Editing an antibody against a Rotaria PDZ domain-containing protein

The starting design is an antibody Fv that sits against a helix and neighbouring loops and strands of its target, a PDZ domain-containing protein from Rotaria. None of these antibodies has been made or assayed, so all structures and binding effects are predictions.

Target sequence: MEDYLIEVNGQNIENLNHDQVVQCIRAVKHPEPLKLLVADAHTYEYYKGQKKIIHRGLPNIKVMPANRPTC

Starting design: VH: QVQLVQSGAELKKPGASVKLSCKASGYTFTGYMMSWVKQATGQGLEWIGEIIIVLNEIYYNEKFKGRATLTADKSTSTAYMELRSLRSEDSAVYFCARTVGKYLIDIWGTGTTVTVSS VL: DIQMTQSPSSLSASVGDRVTITCKASDHISNDLAWYQQKPGQAPRLLISGASSLETGVPSRFSGSGTGKDYTLTISSLQPEDFATYYCQQYNEAPATFGGGTKVEIK

Here is the predicted structure of the unmutated complex.
Amino acid sequence: MEDYLIEVNGQNIENLNHDQVVQCIRAVKHPEPLKLLVADAHTYEYYKGQKKIIHRGLPNIKVMPANRPTC
Amino acid sequence: QVQLVQSGAELKKPGASVKLSCKASGYTFTGYMMSWVKQATGQGLEWIGEIIIVLNEIYYNEKFKGRATLTADKSTSTAYMELRSLRSEDSAVYFCARTVGKYLIDIWGTGTTVTVSS
Amino acid sequence: DIQMTQSPSSLSASVGDRVTITCKASDHISNDLAWYQQKPGQAPRLLISGASSLETGVPSRFSGSGTGKDYTLTISSLQPEDFATYYCQQYNEAPATFGGGTKVEIK
Repeated sequence: MEDYLIEVNGQNIENLNHDQVVQCIRAVKHPEPLKLLVADAHTYEYYKGQKKIIHRGLPNIKVMPANRPTC
Repeated sequence: QVQLVQSGAELKKPGASVKLSCKASGYTFTGYMMSWVKQATGQGLEWIGEIIIVLNEIYYNEKFKGRATLTADKSTSTAYMELRSLRSEDSAVYFCARTVGKYLIDIWGTGTTVTVSS
Repeated sequence: DIQMTQSPSSLSASVGDRVTITCKASDHISNDLAWYQQKPGQAPRLLISGASSLETGVPSRFSGSGTGKDYTLTISSLQPEDFATYYCQQYNEAPATFGGGTKVEIK
């Protein structure tokens, strides 16, 4: 419960229910990895308190490490 | 290089439990699911279940539900499988397996041999 | 559960032979079929996904075909390093299920 998931491979999932989020993750096909946009709980509550839409351009928003190319 | 390095061989008595580890490296651990697969000596392959690591969401083969427990530690990039109430038919090599999309396995771990003997 | 029936269970062939292994699903799997190679004492290796898509680094002598319920792995010219057991796997739905394997022995 430390981090909040906001996007899956560029798709905002905040308005999706749990099963829909699972479907988004499962739709990512080989060899594409998941790319996740996350915020820690403090950051999430801060922006939600200000009624902001959370996106990668805001301070303290993390893009979980993308698959690093090896070729 | 992508690697799934599994813990060493286990020798157990019937009724015991075993917890196997699978250390991932060379890729973003939370970017994939992790499956576990059983291979008894000279036998085929049997899917135990998977964990969607980013969500901590677990799906079991009904055959193993209630005896197997899948977990993952994101901070160490390590997946675990615990199998309880061991029986002789649980003697097998157990693989962790990086999984993408539905249930496709693209990378297999090194395997851990579990021997259950009275 | 979707059952995967793989045939033959074993075969012997010479270097240079064309080898064909078949896999039949008990229900439609929409080409969500993978082929694996496993050598003794080793983990399986992904050869083909999506019924026909060759995995990076897999020799072009390996090919896959099929649709619906019937799928085929072909080795166009068998090499000594191809001595192994081959498995198909459907990944369309849980539980993921595997064929019984085909042991390929070099004469």

Numbering is sequential along each chain. The first heavy-chain binding loop, CDR-H1, lies against target Pro33, Leu34 and Pro65. CDR-H2 covers the target helix from His18 to Arg26, and CDR-H3 spans target Arg26 and His30. Light-chain Glu55 adds a hydrogen bond to target His30. Each trial edits the best design so far, called the parent sequence, and is compared with it.

1. Problem: Heavy-chain Tyr59, in CDR-H2, only grazes target Val22 and Arg26. What does p.Tyr59His do? Solution: It is predicted to diminish binding and is dropped. The variant has no reliably modelled position on the target, and the tyrosine's faint contacts do not explain the loss.

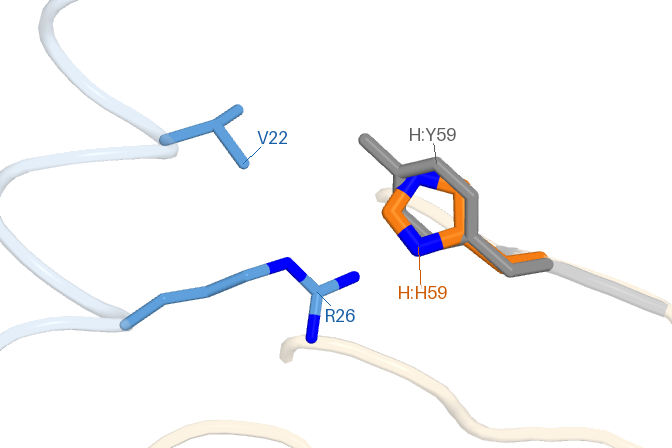
Heavy-chain p.Tyr59His is overlaid on the parent pose near target Val22 and Arg26, with the old side chain gray, the new one orange and target residues blue. The close-ups each come from a single predicted structure, whose polar contacts are dashed; the text follows the consensus of the predictions, so the two can differ.

2. Problem: Heavy-chain Val100, in CDR-H3, rests against target His30. How does p.Val100Thr fare? Solution: Predicted binding is about the same, so the parent sequence stays. Threonine keeps the contact, probably because its branched shape closely resembles that of valine.

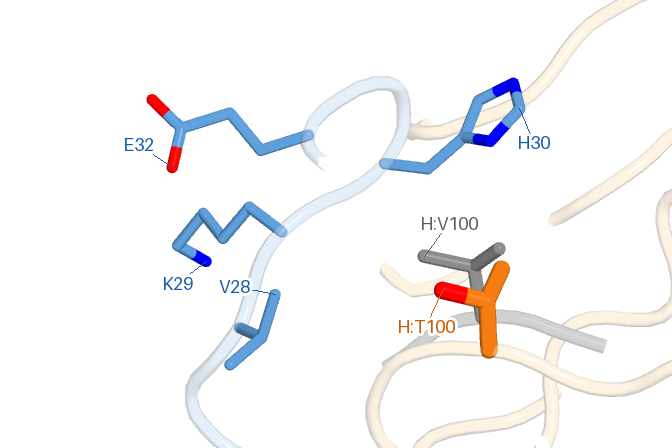
Heavy-chain p.Val100Thr is shown with target Val28, Lys29, His30 and Glu32.

3. Problem: In CDR-H1, heavy-chain Gly31 shares a backbone hydrogen bond with target Leu34, and heavy-chain Tyr32 leans on target Pro33. What follows from p.Gly31Thr + p.Tyr32Phe? Solution: The pair comes out far ahead in the prediction and enters the parent sequence. Heavy-chain Thr31 trades the hydrogen bond for contact with target Leu36 and Met64, while the phenylalanine finds no consistent partner. Covering that hydrophobic patch may help, though this trial cannot separate the edits.

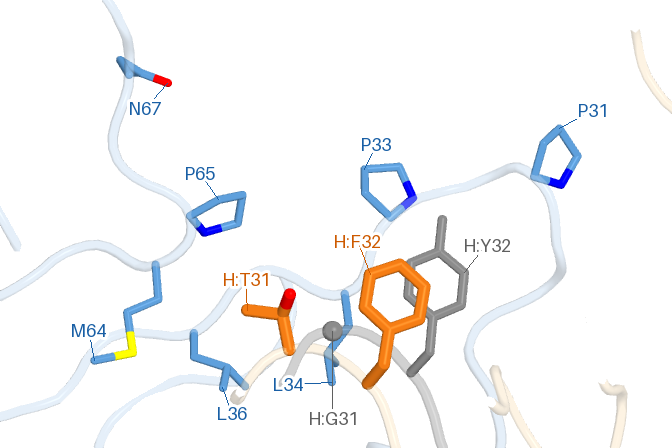
Heavy-chain p.Gly31Thr + p.Tyr32Phe appears among target residues including Pro33, Leu34, Leu36 and Met64.

4. Problem: Heavy-chain Ile52, in CDR-H2, meets Ile25 of the target helix. What is the effect of p.Ile52Glu? Solution: The predicted effect is strongly negative, and isoleucine stays. No dependable binding arrangement emerges. Burying a charge against a hydrophobic side chain is a likely cost.

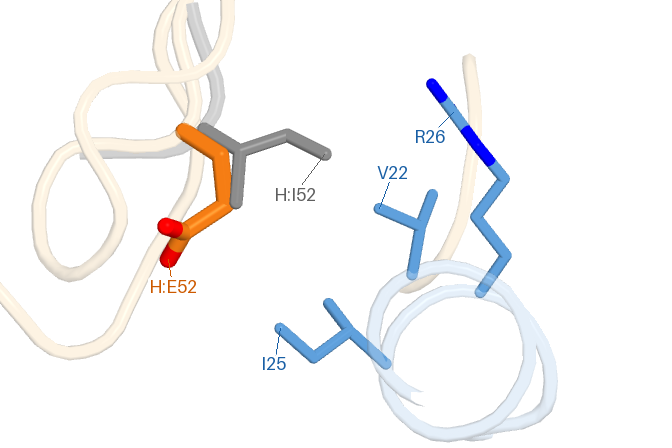
Heavy-chain p.Ile52Glu is laid onto the parent pose beside target Val22, Ile25 and Arg26.

5. Problem: Heavy-chain Glu57, in CDR-H2, touches and hydrogen-bonds to target His18, while heavy-chain Leu104, in CDR-H3, lies against target His30. What does p.Glu57Ser + p.Leu104Ile bring? Solution: The variant is expected to be a much weaker binder and is set aside. Its placement is uncertain. Serine's shorter reach or isoleucine's branch near the backbone could be responsible, and this trial alone cannot say which.

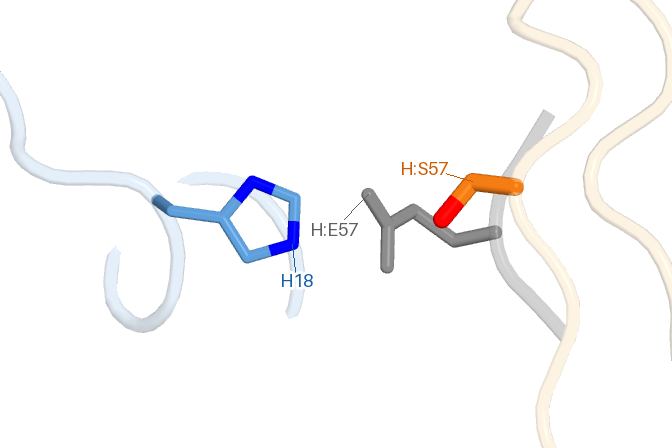
Heavy-chain p.Glu57Ser is overlaid on the parent pose next to target His18.

6. Problem: Leucine is an isomer of isoleucine. How does heavy-chain p.Ile52Leu do at the contact with target Ile25? Solution: It comes out far behind in the prediction and is discarded. The antibody cannot be placed with confidence. Since size and hydrophobicity are preserved, the position seems sensitive to where the side chain branches.

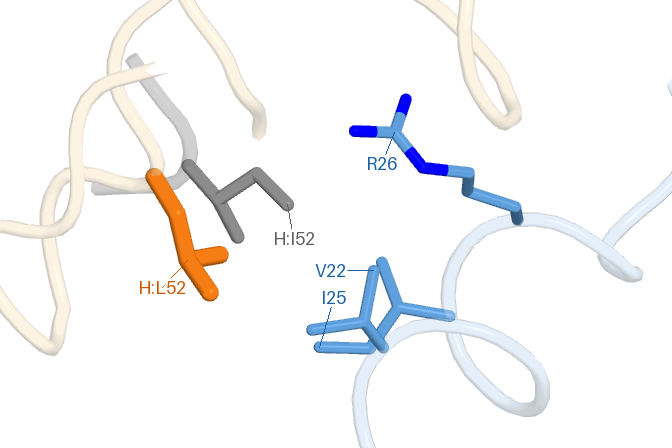
Heavy-chain p.Ile52Leu is superimposed on the parent pose with target Val22, Ile25 and Arg26.

7. Problem: Heavy-chain Glu50, in CDR-H2, forms a salt bridge with target Arg26. What happens with p.Glu50Arg? Solution: The edit is predicted to impair binding severely, so glutamate remains. There is no trustworthy model of this complex, but reversing the charge presumably turns attraction to the target arginine into repulsion.

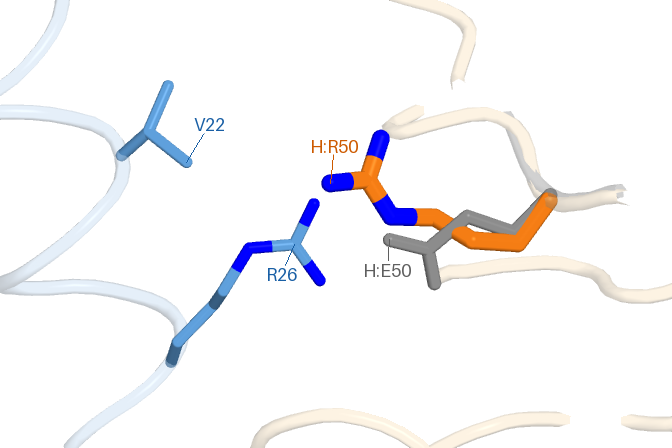
Heavy-chain p.Glu50Arg is laid onto the parent pose near target Val22 and Arg26.

8. Problem: Heavy-chain Ile52 contacts target Ile25, and light-chain Ser49, in the framework, brushes target His30. What comes of heavy-chain p.Ile52Val + light-chain p.Ser49Thr? Solution: A much weaker binder is expected, and neither edit is kept. How it would sit is unresolved. Valine's missing carbon may loosen the fit against the helix, consistent with the other replacements of this isoleucine, but the light-chain edit could also contribute.

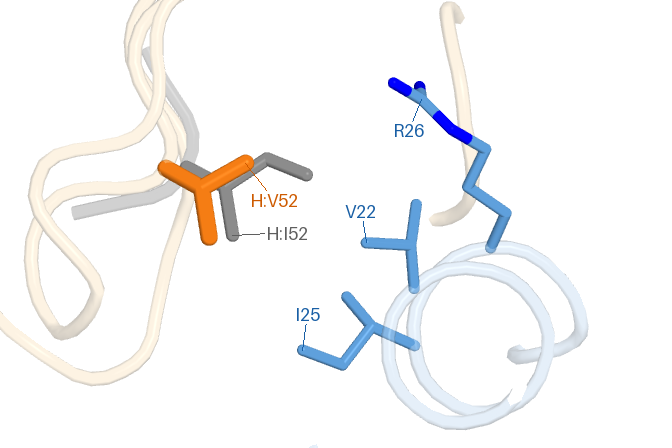
Heavy-chain p.Ile52Val is overlaid on the parent pose beside target Val22, Ile25 and Arg26.

9. Problem: Heavy-chain Thr30, in CDR-H1, lightly touches target Leu36 and Met64. How does p.Thr30Met fare? Solution: It is predicted to boost binding and is carried forward. The new side chain settles against target Met64, and light-chain Glu55 gains packing with target His30. A longer, flexible, nonpolar side chain probably reaches the hydrophobic patch more easily.

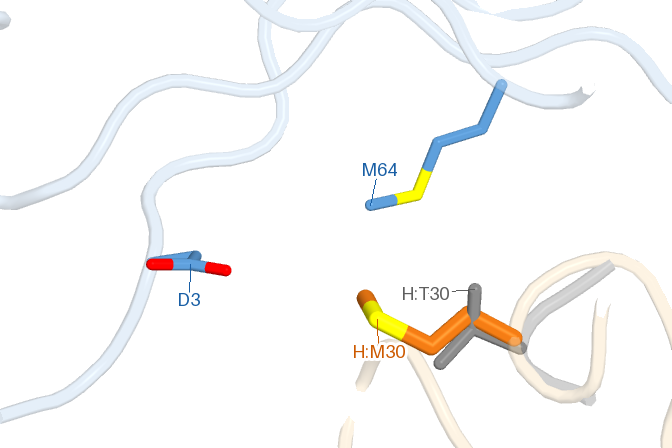
Heavy-chain p.Thr30Met is shown with target Asp3 and Met64.

10. Problem: Heavy-chain Tyr103, in CDR-H3, lies along target Arg26 and hydrogen-bonds to it. What does p.Tyr103Lys do? Solution: In the prediction it comes out far behind, leaving the parent sequence unchanged. Its contacts cannot be assigned reliably. An aromatic ring pairs well with arginine's flat, charged end, whereas lysine likely brings two positive charges together.

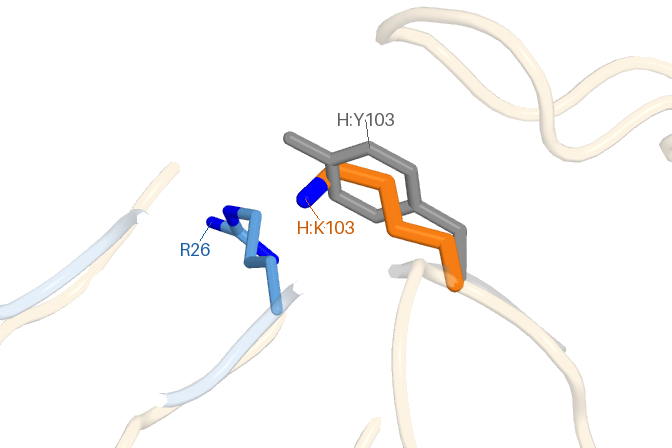
Heavy-chain p.Tyr103Lys is superimposed on the parent pose next to target Arg26.

11. Problem: Light-chain Ser49 makes only glancing contact with target His30. What is the effect of p.Ser49Asn? Solution: The predicted effect is positive, and the edit joins the parent sequence. Asparagine presses against the histidine, plausibly through its extra reach. Elsewhere, heavy-chain Thr31 leaves target Leu36, contacts target Leu34 and Pro65, and regains the backbone hydrogen bond to that Leu34. Heavy-chain Lys102 loses a backbone-to-backbone bond with target Arg26, so the outcome may reflect a wider shift.

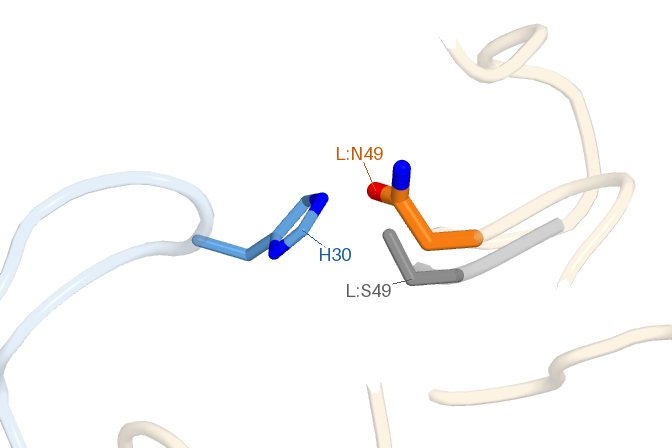
Light-chain p.Ser49Asn appears beside target His30.

12. Problem: In CDR-H3, heavy-chain Gly101 skims target Ile25, Arg26 and Val28, while heavy-chain Tyr103 touches and hydrogen-bonds to that arginine. What follows from p.Gly101Gln + p.Tyr103Asn? Solution: The pair is predicted to diminish binding and is not kept. Glutamine reaches target Lys29 and hydrogen-bonds to the backbone of target His30, but asparagine hardly meets the arginine. Heavy-chain Thr31 swaps its bond to target Leu34 for contact with target Leu36, and heavy-chain Phe32 and Asp106 lose target Pro33 and His30, respectively. These losses apparently outweigh the gains.

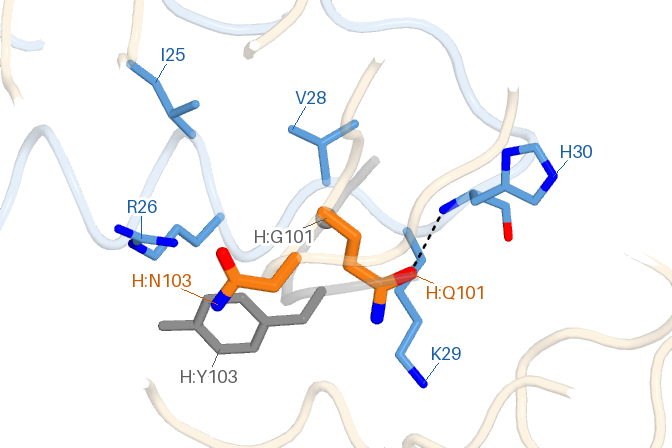
Heavy-chain p.Gly101Gln + p.Tyr103Asn is shown with target Ile25, Arg26, Val28, Lys29 and His30.

13. Problem: Heavy-chain Phe32 now rests on target Glu32 and Pro33. What happens when p.Phe32Tyr restores the original residue? Solution: The prediction is essentially level, and phenylalanine stays. Tyrosine keeps the proline contact and exchanges the glutamate contact for a hydrogen bond to the backbone of target Pro31. Either ring seems to serve, suggesting that heavy-chain Thr31 matters more in trial 3, although the parent sequence has since changed.

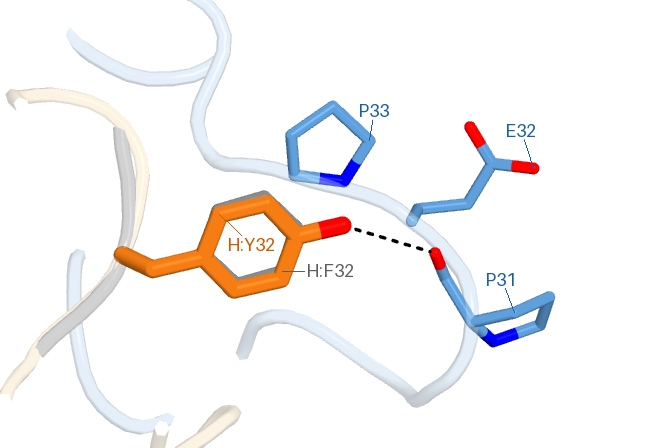
Heavy-chain p.Phe32Tyr appears with target Pro31, Glu32 and Pro33.

14. Problem: Heavy-chain Glu57 still touches and hydrogen-bonds to target His18. What does p.Glu57Ser do alone? Solution: Predicted binding hardly moves, and the edit is not adopted. Serine keeps a hydrogen bond but gives up the packing. Perhaps in compensation, heavy-chain Tyr59 hydrogen-bonds to target His18 and heavy-chain Ile52 reaches target Val22. This points to heavy-chain p.Leu104Ile, alone or in combination, as the likelier liability in trial 5.

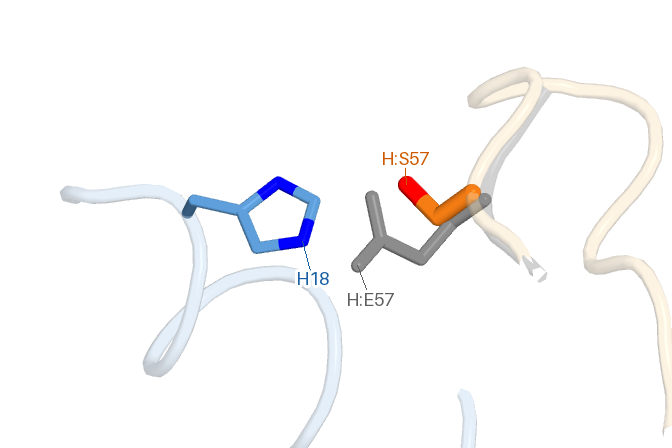
Heavy-chain p.Glu57Ser is shown beside target His18.

15. Problem: Heavy-chain Glu57 engages target His18, and heavy-chain Val100 meets target His30. How does p.Glu57Ser + p.Val100Thr fare? Solution: Together the edits are predicted to improve binding, and both are kept. Serine scarcely reaches its histidine, threonine preserves the contact with target His30, and heavy-chain Ile52 gains target Val22. Each edit is about neutral alone, the threonine in an earlier parent sequence. Small effects may add up, but the contacts offer no clear explanation.

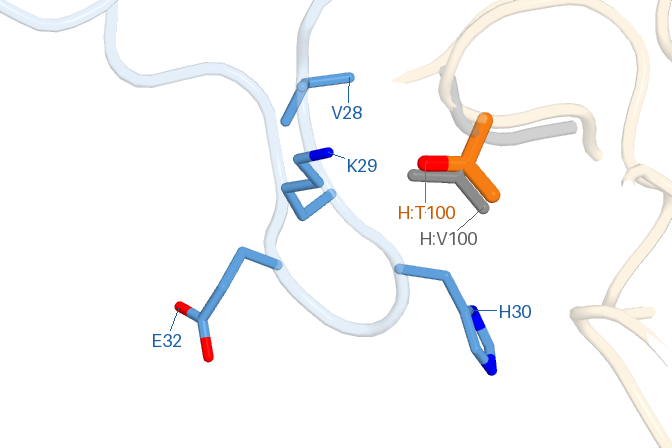
Heavy-chain p.Val100Thr appears among target Val28, Lys29, His30 and Glu32.

The best design overall is that of trial 15, carrying heavy-chain p.Thr30Met + p.Gly31Thr + p.Tyr32Phe + p.Glu57Ser + p.Val100Thr and light-chain p.Ser49Asn. Its interface is modelled with confidence, and it is expected to be a much stronger binder than the starting design.

Final design: VH: QVQLVQSGAELKKPGASVKLSCKASGYTFMTFMMSWVKQATGQGLEWIGEIIIVLNSIYYNEKFKGRATLTADKSTSTAYMELRSLRSEDSAVYFCARTTGKYLIDIWGTGTTVTVSS VL: DIQMTQSPSSLSASVGDRVTITCKASDHISNDLAWYQQKPGQAPRLLINGASSLETGVPSRFSGSGTGKDYTLTISSLQPEDFATYYCQQYNEAPATFGGGTKVEIK

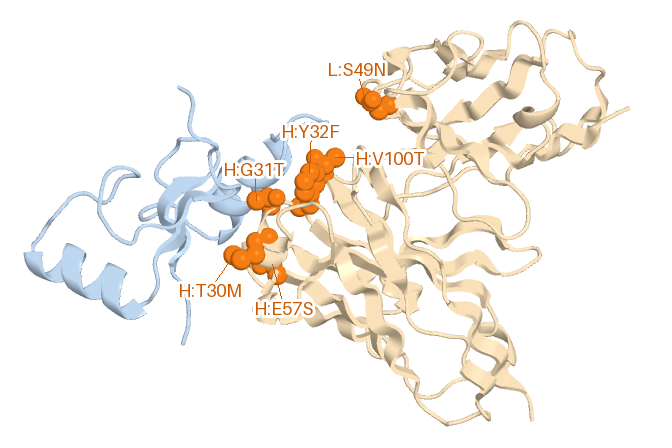
The whole final complex shows the target in pale blue, the antibody in pale orange and the side chains that differ from the start as orange spheres.

Against this target, the predictions favor hydrophobic cover for the helix residues Val21, Val22 and Ile25, supplied by heavy-chain Met33, Ile52 and Leu55. At target Arg26 they favor an acidic partner and an aromatic one, heavy-chain Glu50 and Tyr103. Heavy-chain Tyr59 is worth retaining and ends up hydrogen-bonded to target His18.

They also favor side chains that reach the edges of the site. Heavy-chain Met30 and Thr31 cover the patch around target Leu34, Met64 and Pro65. Light-chain Asn49 and Glu55 surround target His30 together with heavy-chain Thr100, Leu104 and Asp106. There is some freedom at heavy-chain positions 32 (phenylalanine or tyrosine), 57 (serine or glutamate) and 100 (threonine or valine), with serine and threonine preferred as a pair. The predictions argue against placing positive side chains next to target Arg26 and against replacing heavy-chain Ile52, even with a close relative, and they suggest caution at heavy-chain Leu104.